User: The target is a tetratrico peptide repeat group 5 domain-containing protein from Micrococcales.

Target sequence: MSEHDEWQAKIDAFWAEFDDSDADGCLRRMRALVAKRPAGDPEALAEWGGVHDSLGLEAEAVGPYRAALAAGLAPERAHQVTIQLASTLRNLGRTDEALELLDALDAPELA

Starting nanobody, numbered sequentially: QVQLQESGGGLVQAGGSLRLSCAASGRTSITLAMGWFRQAPGKEREFVAAIDVSSGTTYDADSVKGRFAISRDNAKNTVYLQMNSLKPEDTAVYYCAASDKLGLYSSEKRYDYWGQGTQVTVSS

A model of the two together, with the target as the first chain:
């Protein structure tokens, strides 16, 4: 099993055990997982955005999600993160930004 | 925006079967997961089953494991709940739900889009 596969297994375990009643603990554990990846790793950035999002820290999730997309995610993952980012933006009342992202997904040839 | 419409509910005797359907319409490209919840009178709404749209992985509540099965027809943007060996305790309004976020599918807070519900009544 590659180092990436081992890392992904730990990410999967983190989410299986996720309990938002201990936000500081969730952030600590995800910080440790993210630190195992190279600086700027897009998958780690996406997980960092996801943990903030899942803890109700939507404003804090936007930056990591955008950074993950900018760093280059595989197409299927980028599609999923774009949808999640748009959802987060909508929840923050940033509806025009969310619609722009979703419209680009629906018409990729114009993007 | 995703709209969800349940169908297939009704009255059935204990031990019987029903198949619920949920058709999604609107901007369905944002749907990353779909699931079923149910609410009996006087009780909190509870998770029944979910499916991850991309992987096809399914999740079932312990109370229905082995009796209910969720499935999806991607071509029709429709999910199904096959309910077998029905018990009076399964009597509830069944709600279809959709999420534009991955993971945590047993939590109703994860789902932003909900159907109107379809009644299932299991008589003894």

All structures and binding changes here are computational predictions rather than observations.

What does p.Leu102Trp + p.Asp112Leu do in the nanobody's CDR3?

Reply: This variant is predicted to impair binding severely. In the parent, binder Leu102 rests against target Gln80 and hydrogen-bonds through its backbone to Gln84, while binder Asp112 forms a salt bridge with target Arg90. The variant cannot be placed reliably on the target, so its contacts are unknown and neither substitution can be singled out. The starting design remains the parent.

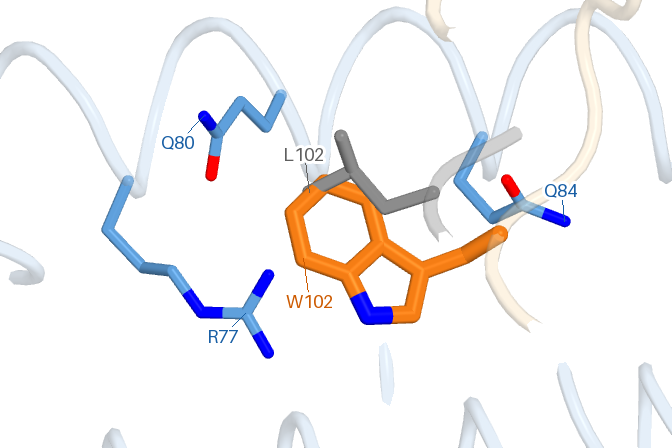
p.Leu102Trp near target Arg77, Gln80 and Gln84, with the old side chain gray, the new one orange and target residues blue. Each close-up shows one of several predicted models, with close polar atoms joined by dashes; the discussion ignores those that don't recur across predictions.

User: What about p.Gly103Arg, also in CDR3?

Reply: It is predicted to improve binding. Glycine makes no lasting contact, whereas arginine lies against target Trp15 and forms a salt bridge with Glu47. Binder Leu102 also gains side-chain contact with target Gln84. A long, positive side chain plausibly suits this spot, where an aromatic ring neighbors an acid. This variant becomes the parent.

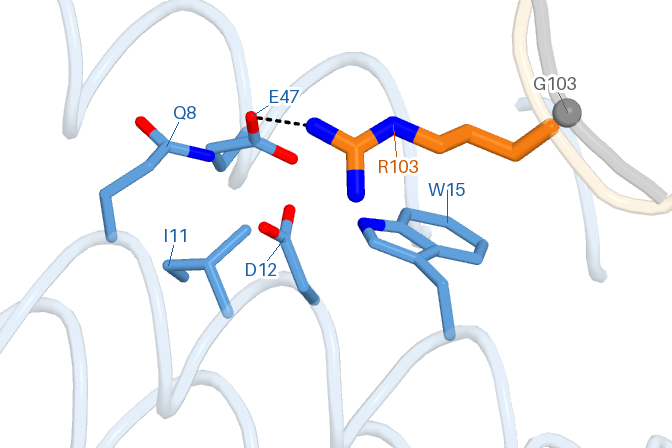
p.Gly103Arg with target Trp15 and Glu47.

User: And p.Arg110Gly, further along that loop?

Reply: Predicted binding is greatly impaired. Arginine hydrogen-bonds to target Ser54, and glycine leaves nothing to replace it. Other contacts shift too, with binder Leu104 leaving target Trp15, so the arginine may also help position the loop. The parent keeps Arg110.

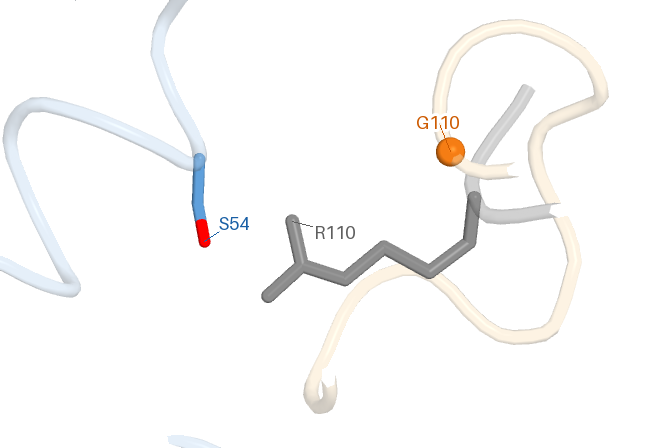
p.Arg110Gly with target Ser54.

User: How does p.Lys101Arg in CDR3 fare?

Reply: It is predicted to leave binding essentially unchanged. Lysine lies along target Asp53, Gln84 and Ser87, forming a salt bridge with Asp53. Arginine fits less closely against this patch but retains the bridge and the Gln84 contact, which suggests either long cation will serve. Lysine stays.

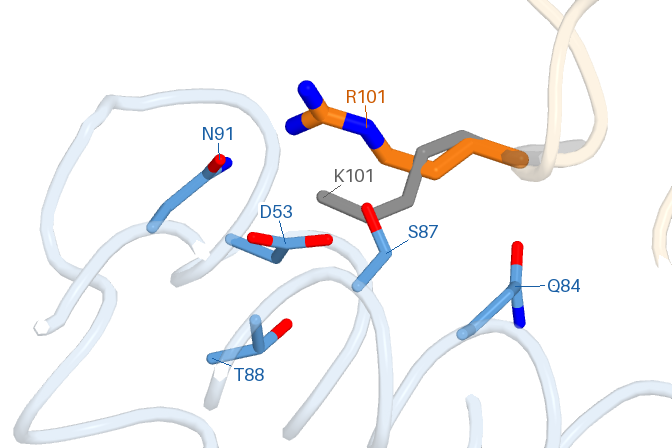
p.Lys101Arg with target Asp53, Gln84 and Ser87.

User: What happens with p.Asp100Glu + p.Arg103Trp in CDR3?

Reply: The pair is predicted to impair binding. Glu100 preserves aspartate's hydrogen bond to target Ser87 and salt bridge with Arg90, and now leans on Ile83 and Ser87. Trp103 still meets target Trp15 but cannot pair with Glu47, and binder Leu104 loses its Trp15 contact. The missing charge pair is a plausible cause, though the substitutions are not separated. Neither is kept.

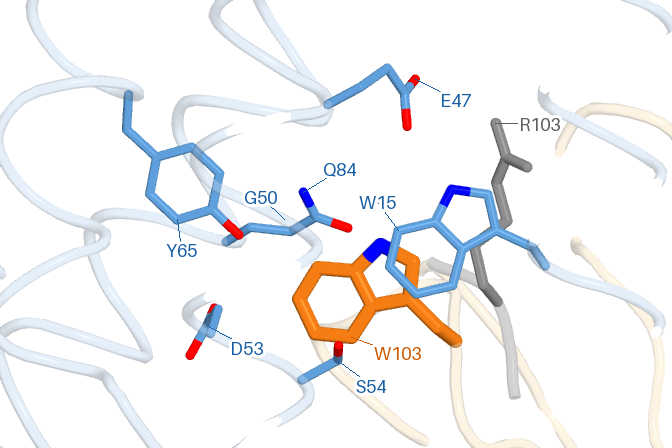
p.Arg103Trp with target Trp15 and Glu47.

User: What about the CDR3 pair p.Lys101Leu + p.Tyr113Pro?

Reply: A large impairment of binding is predicted. Leucine only grazes target Asp53, Gln84 and Ser87 and cannot form lysine's salt bridge. Proline loses tyrosine's faint contact with target Arg90, and binder Asp112 loses its bridge to that residue. Both the lost charge and proline's backbone restriction could contribute. The parent is unchanged.

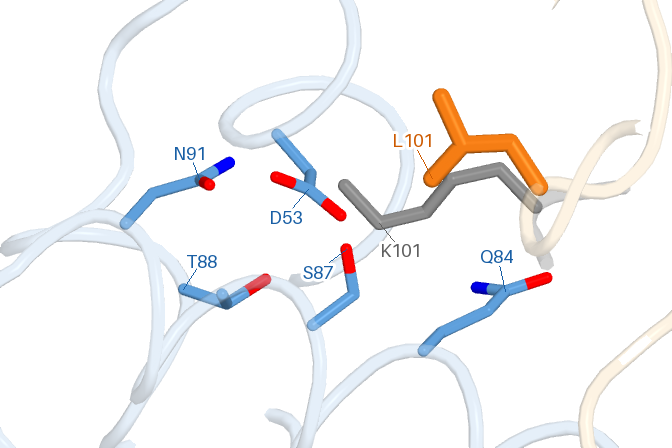
p.Lys101Leu with target Asp53, Gln84 and Ser87.

User: And p.Leu102Asn alone?

Reply: This is predicted to impair binding sharply. The backbone hydrogen bond to target Gln84 survives, but leucine's snug contact with Gln80 and Gln84 disappears. Binder Arg110 also lets go of target Ser54, and binder Arg103 ends up near the like-charged target Arg77. Although glutamines are polar, their side-chain carbons seem to suit leucine, which is retained.

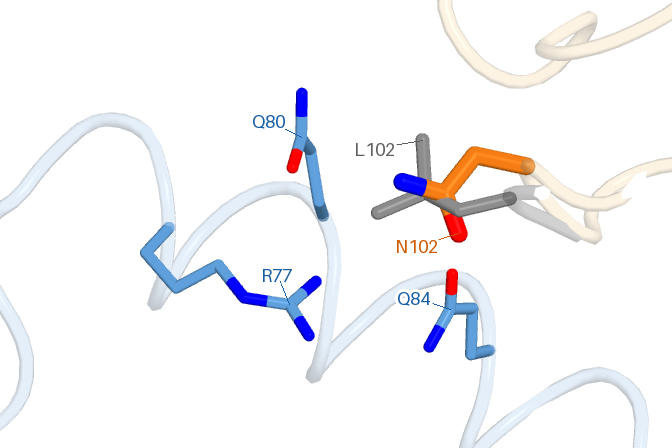
p.Leu102Asn with target Arg77, Gln80 and Gln84.

User: What does p.Lys101Asn do?

Reply: Binding is predicted to be strongly impaired. Asparagine hydrogen-bonds to target Asp53, but gives up the salt bridge and the close fit along Gln84 and Ser87. Binder Leu102 and Leu104 lose contact with target Gln84 and Trp15, respectively. A short, neutral partner for the acid appears insufficient, and the parent stands.

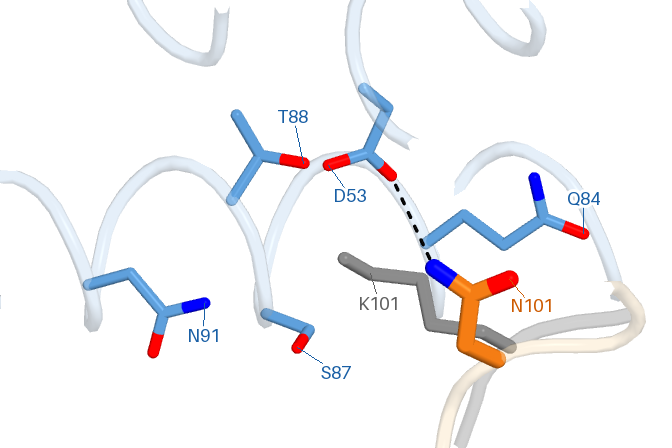
p.Lys101Asn with target Asp53, Gln84 and Ser87.

User: How about p.Ser107Arg + p.Asp112Ala, both in CDR3?

Reply: Together they are predicted to improve binding. Ser107 has no stable contact, while arginine reaches a target loop, lying against Phe18, hydrogen-bonding to its backbone and forming a salt bridge with Asp20. Ala112 gives up aspartate's bridge to target Arg90 and only brushes it. Both substitutions make the binder more positive, which may suit this acidic target, but neither can be credited alone. This variant is the new parent.

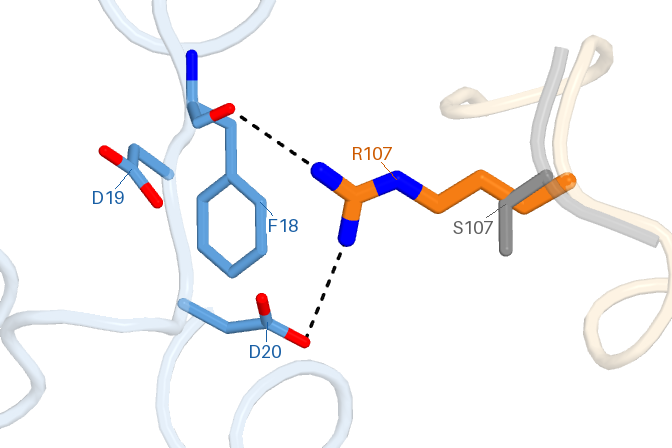
p.Ser107Arg with target Phe18, Asp19 and Asp20.

User: What comes of p.Leu32Phe + p.Asp100Thr, in CDR1 and CDR3?

Reply: The prediction is impaired binding. Phe32 extends leucine's contact with target Gln80 and Ile83 to Gln84. Thr100 keeps the hydrogen bond to target Ser87 but loses the Arg90 salt bridge. Hydrogen bonds from binder Ser29 to target Asp106 and from binder Ser54 to target Glu76 also vanish. Either substitution could be responsible, and both are dropped.

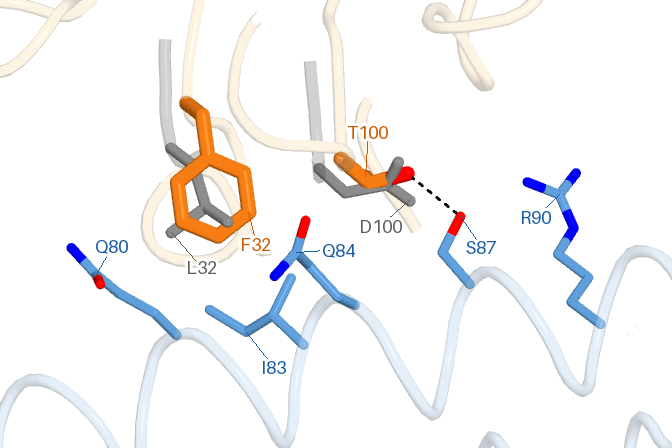
p.Leu32Phe + p.Asp100Thr with target Gln80, Ile83, Gln84, Ser87 and Arg90.

User: And p.Asp100Arg?

Reply: It is predicted to impair binding. Arginine still hydrogen-bonds to target Ser87 and adds contact with Ile83, but puts a positive charge beside Arg90, where aspartate makes a salt bridge. Binder Tyr113 also loses its hydrogen bond to target Arg90. Local repulsion probably outweighs any benefit of a more positive binder, so Asp100 remains.

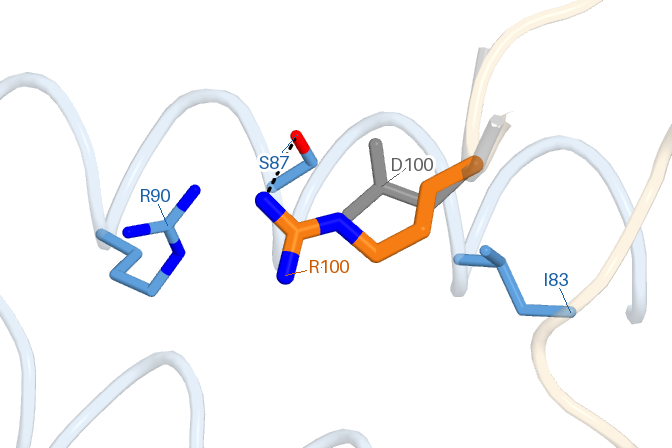
p.Asp100Arg with target Ile83, Ser87 and Arg90.

User: What does p.Leu32Gly do in CDR1?

Reply: Severely impaired binding is predicted. Leucine covers target Gln80 and Ile83, and with glycine there is no trustworthy model of the complex. Removing the side chain may leave a gap or loosen CDR1, but neither can be confirmed. The parent keeps leucine.

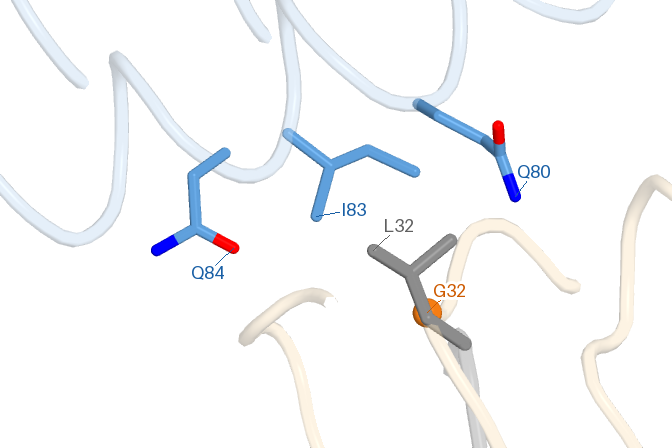
p.Leu32Gly with target Gln80, Ile83 and Gln84.

User: What about p.Arg107Lys?

Reply: Predicted binding stays about the same. Yet lysine holds none of arginine's contacts with target Phe18 and Asp20 steadily, so these appear dispensable. The earlier gain may instead reflect overall charge, which lysine preserves, or the accompanying Ala112. Arg107 stays in the parent.

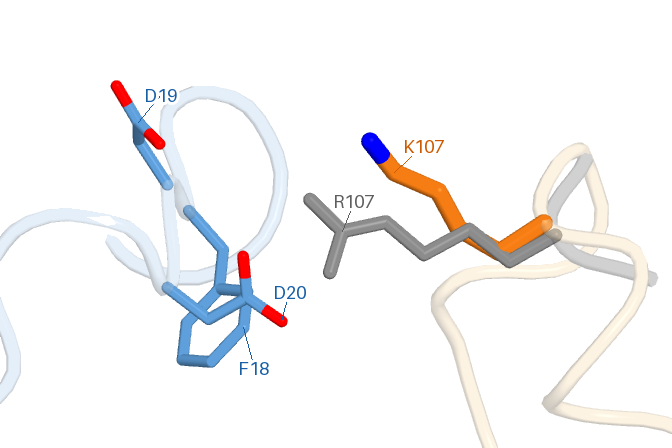
p.Arg107Lys with target Phe18, Asp19 and Asp20.

User: How does p.Arg110Tyr fare?

Reply: The substitution is predicted to impair binding markedly. Tyrosine sits against target Ser54 and hydrogen-bonds to its backbone, replacing arginine's bond to that residue. Binder Lys109 gains a salt bridge with target Asp20, while binder Arg107 slips off target Phe18. These contacts do not explain so large a loss, though arginine's charge or shape may matter. Tyrosine is not adopted.

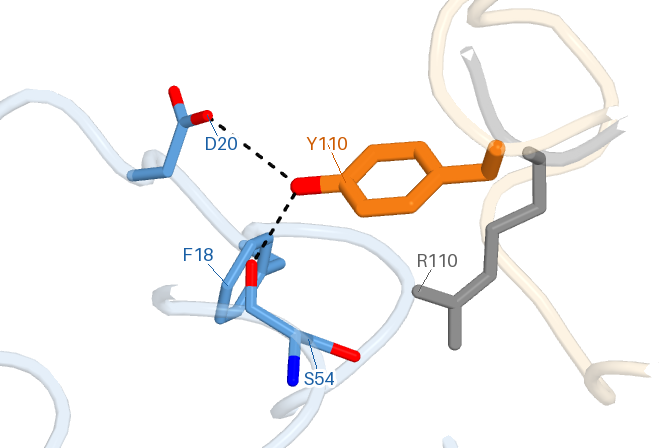
p.Arg110Tyr with target Phe18, Asp20 and Ser54.

User: And p.Leu32Arg?

Reply: No real change in binding is predicted. Arginine only skims target Gln80, Ile83 and Gln84, lacking leucine's close fit. Elsewhere, gains and losses may balance: binder Lys101, for example, pairs with target Glu58 but leaves Gln84. Given the glycine result, position 32 seems to need a substantial side chain, though not necessarily a hydrophobic one. Leucine is retained.

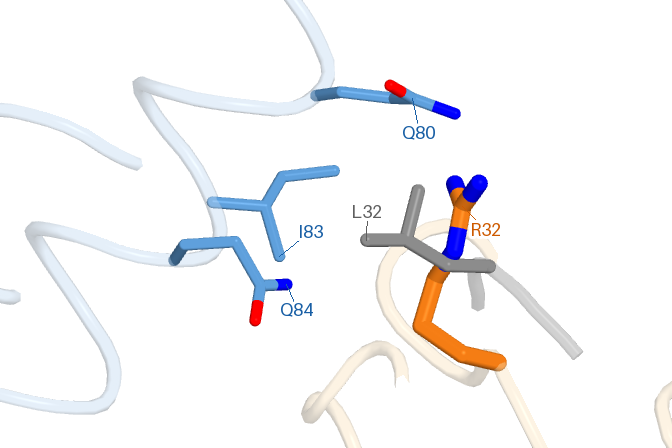
p.Leu32Arg with target Gln80, Ile83 and Gln84.

User: What happens with p.Lys101Asp + p.Leu104Val in CDR3?

Reply: This combination is predicted to impair binding heavily. In the parent, Lys101 pairs with target Asp53, and Leu104 nestles against target Trp15 and Phe18. Aspartate could repel Asp53 and the shorter valine might miss the rings, but the variant's placement is too uncertain to show either. The parent carries on.

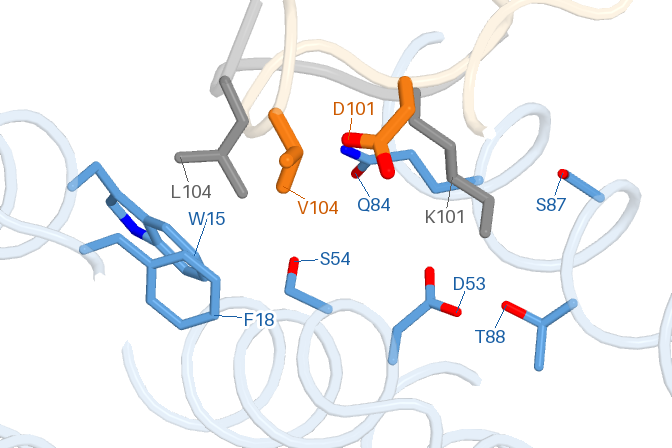
p.Lys101Asp + p.Leu104Val with target Trp15, Phe18 and Asp53.

User: What about p.Lys101Tyr?

Reply: Binding is predicted to be greatly impaired. Tyrosine fits against target Asp53, Gln84 and Ser87, as lysine does, and hydrogen-bonds to Asp53 and Thr88. However, the salt bridge is gone, and binder Leu102 loses side-chain contact with target Gln84. Since only arginine matches lysine here, positive charge appears to matter more than extra hydrogen bonds. Lys101 stays.

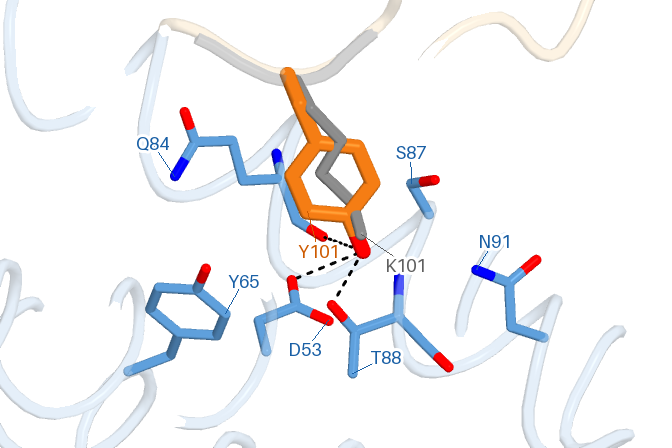
p.Lys101Tyr with target Asp53, Gln84, Ser87 and Thr88.

User: And p.Arg110Lys?

Reply: It is predicted to impair binding substantially. In place of arginine's hydrogen bond to target Ser54, lysine rests against that residue and bonds to the backbone of Asp53 and Ser54. Meanwhile, binder Lys101 fits less closely against target Asp53 and Gln84, and binder Ser54 releases target Glu76. With glycine, tyrosine and lysine all faring poorly, arginine's particular reach and flat guanidinium group seem important beyond charge alone. The parent is kept.

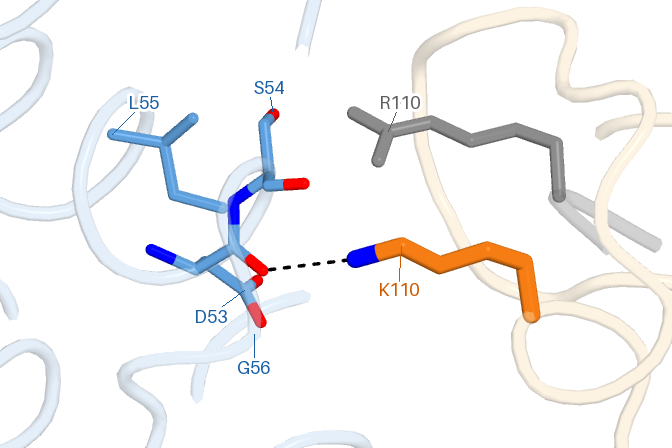
p.Arg110Lys with target Asp53 and Ser54.

User: Which design is best overall, and what does this target want?

Reply: The best carries p.Gly103Arg + p.Ser107Arg + p.Asp112Ala. It is predicted to improve binding greatly over the start, and its interface is modelled with confidence.

Final sequence: QVQLQESGGGLVQAGGSLRLSCAASGRTSITLAMGWFRQAPGKEREFVAAIDVSSGTTYDADSVKGRFAISRDNAKNTVYLQMNSLKPEDTAVYYCAASDKLRLYSREKRYAYWGQGTQVTVSS

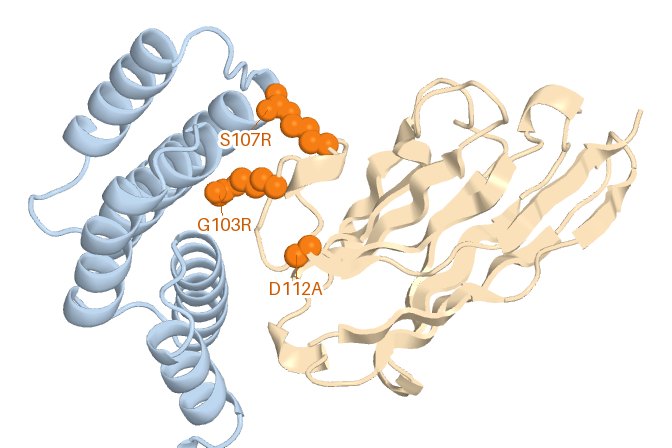
The final complex, with the target pale blue, the binder pale orange and side chains that differ from the start as orange spheres.

The predictions favor a CDR3 that matches local charges on the target's helices: lysine or arginine at binder position 101 for target Asp53, arginine at 103 for Trp15 and Glu47, and aspartate at 100 for Ser87 and Arg90. Position 110, facing target Ser54, prefers arginine over every alternative tried. Arginine or lysine at 107 does well alongside Ala112, though their separate contributions are unresolved.

They also favor leucine at binder position 102 against target Gln80 and Gln84, and a sizable side chain, leucine or arginine, at 32 near target Ile83. Binder Leu104 covers target Trp15 and Phe18 but is never varied alone. In CDR1, the untested Arg27, Ser29 and Ile30 engage target Leu102, Asp103 and Asp106.

The changes to avoid, on these predictions, are removing the positive charge at binder position 101, replacing Arg110, putting asparagine at 102 or glycine at 32, and placing arginine at 100 beside target Arg90.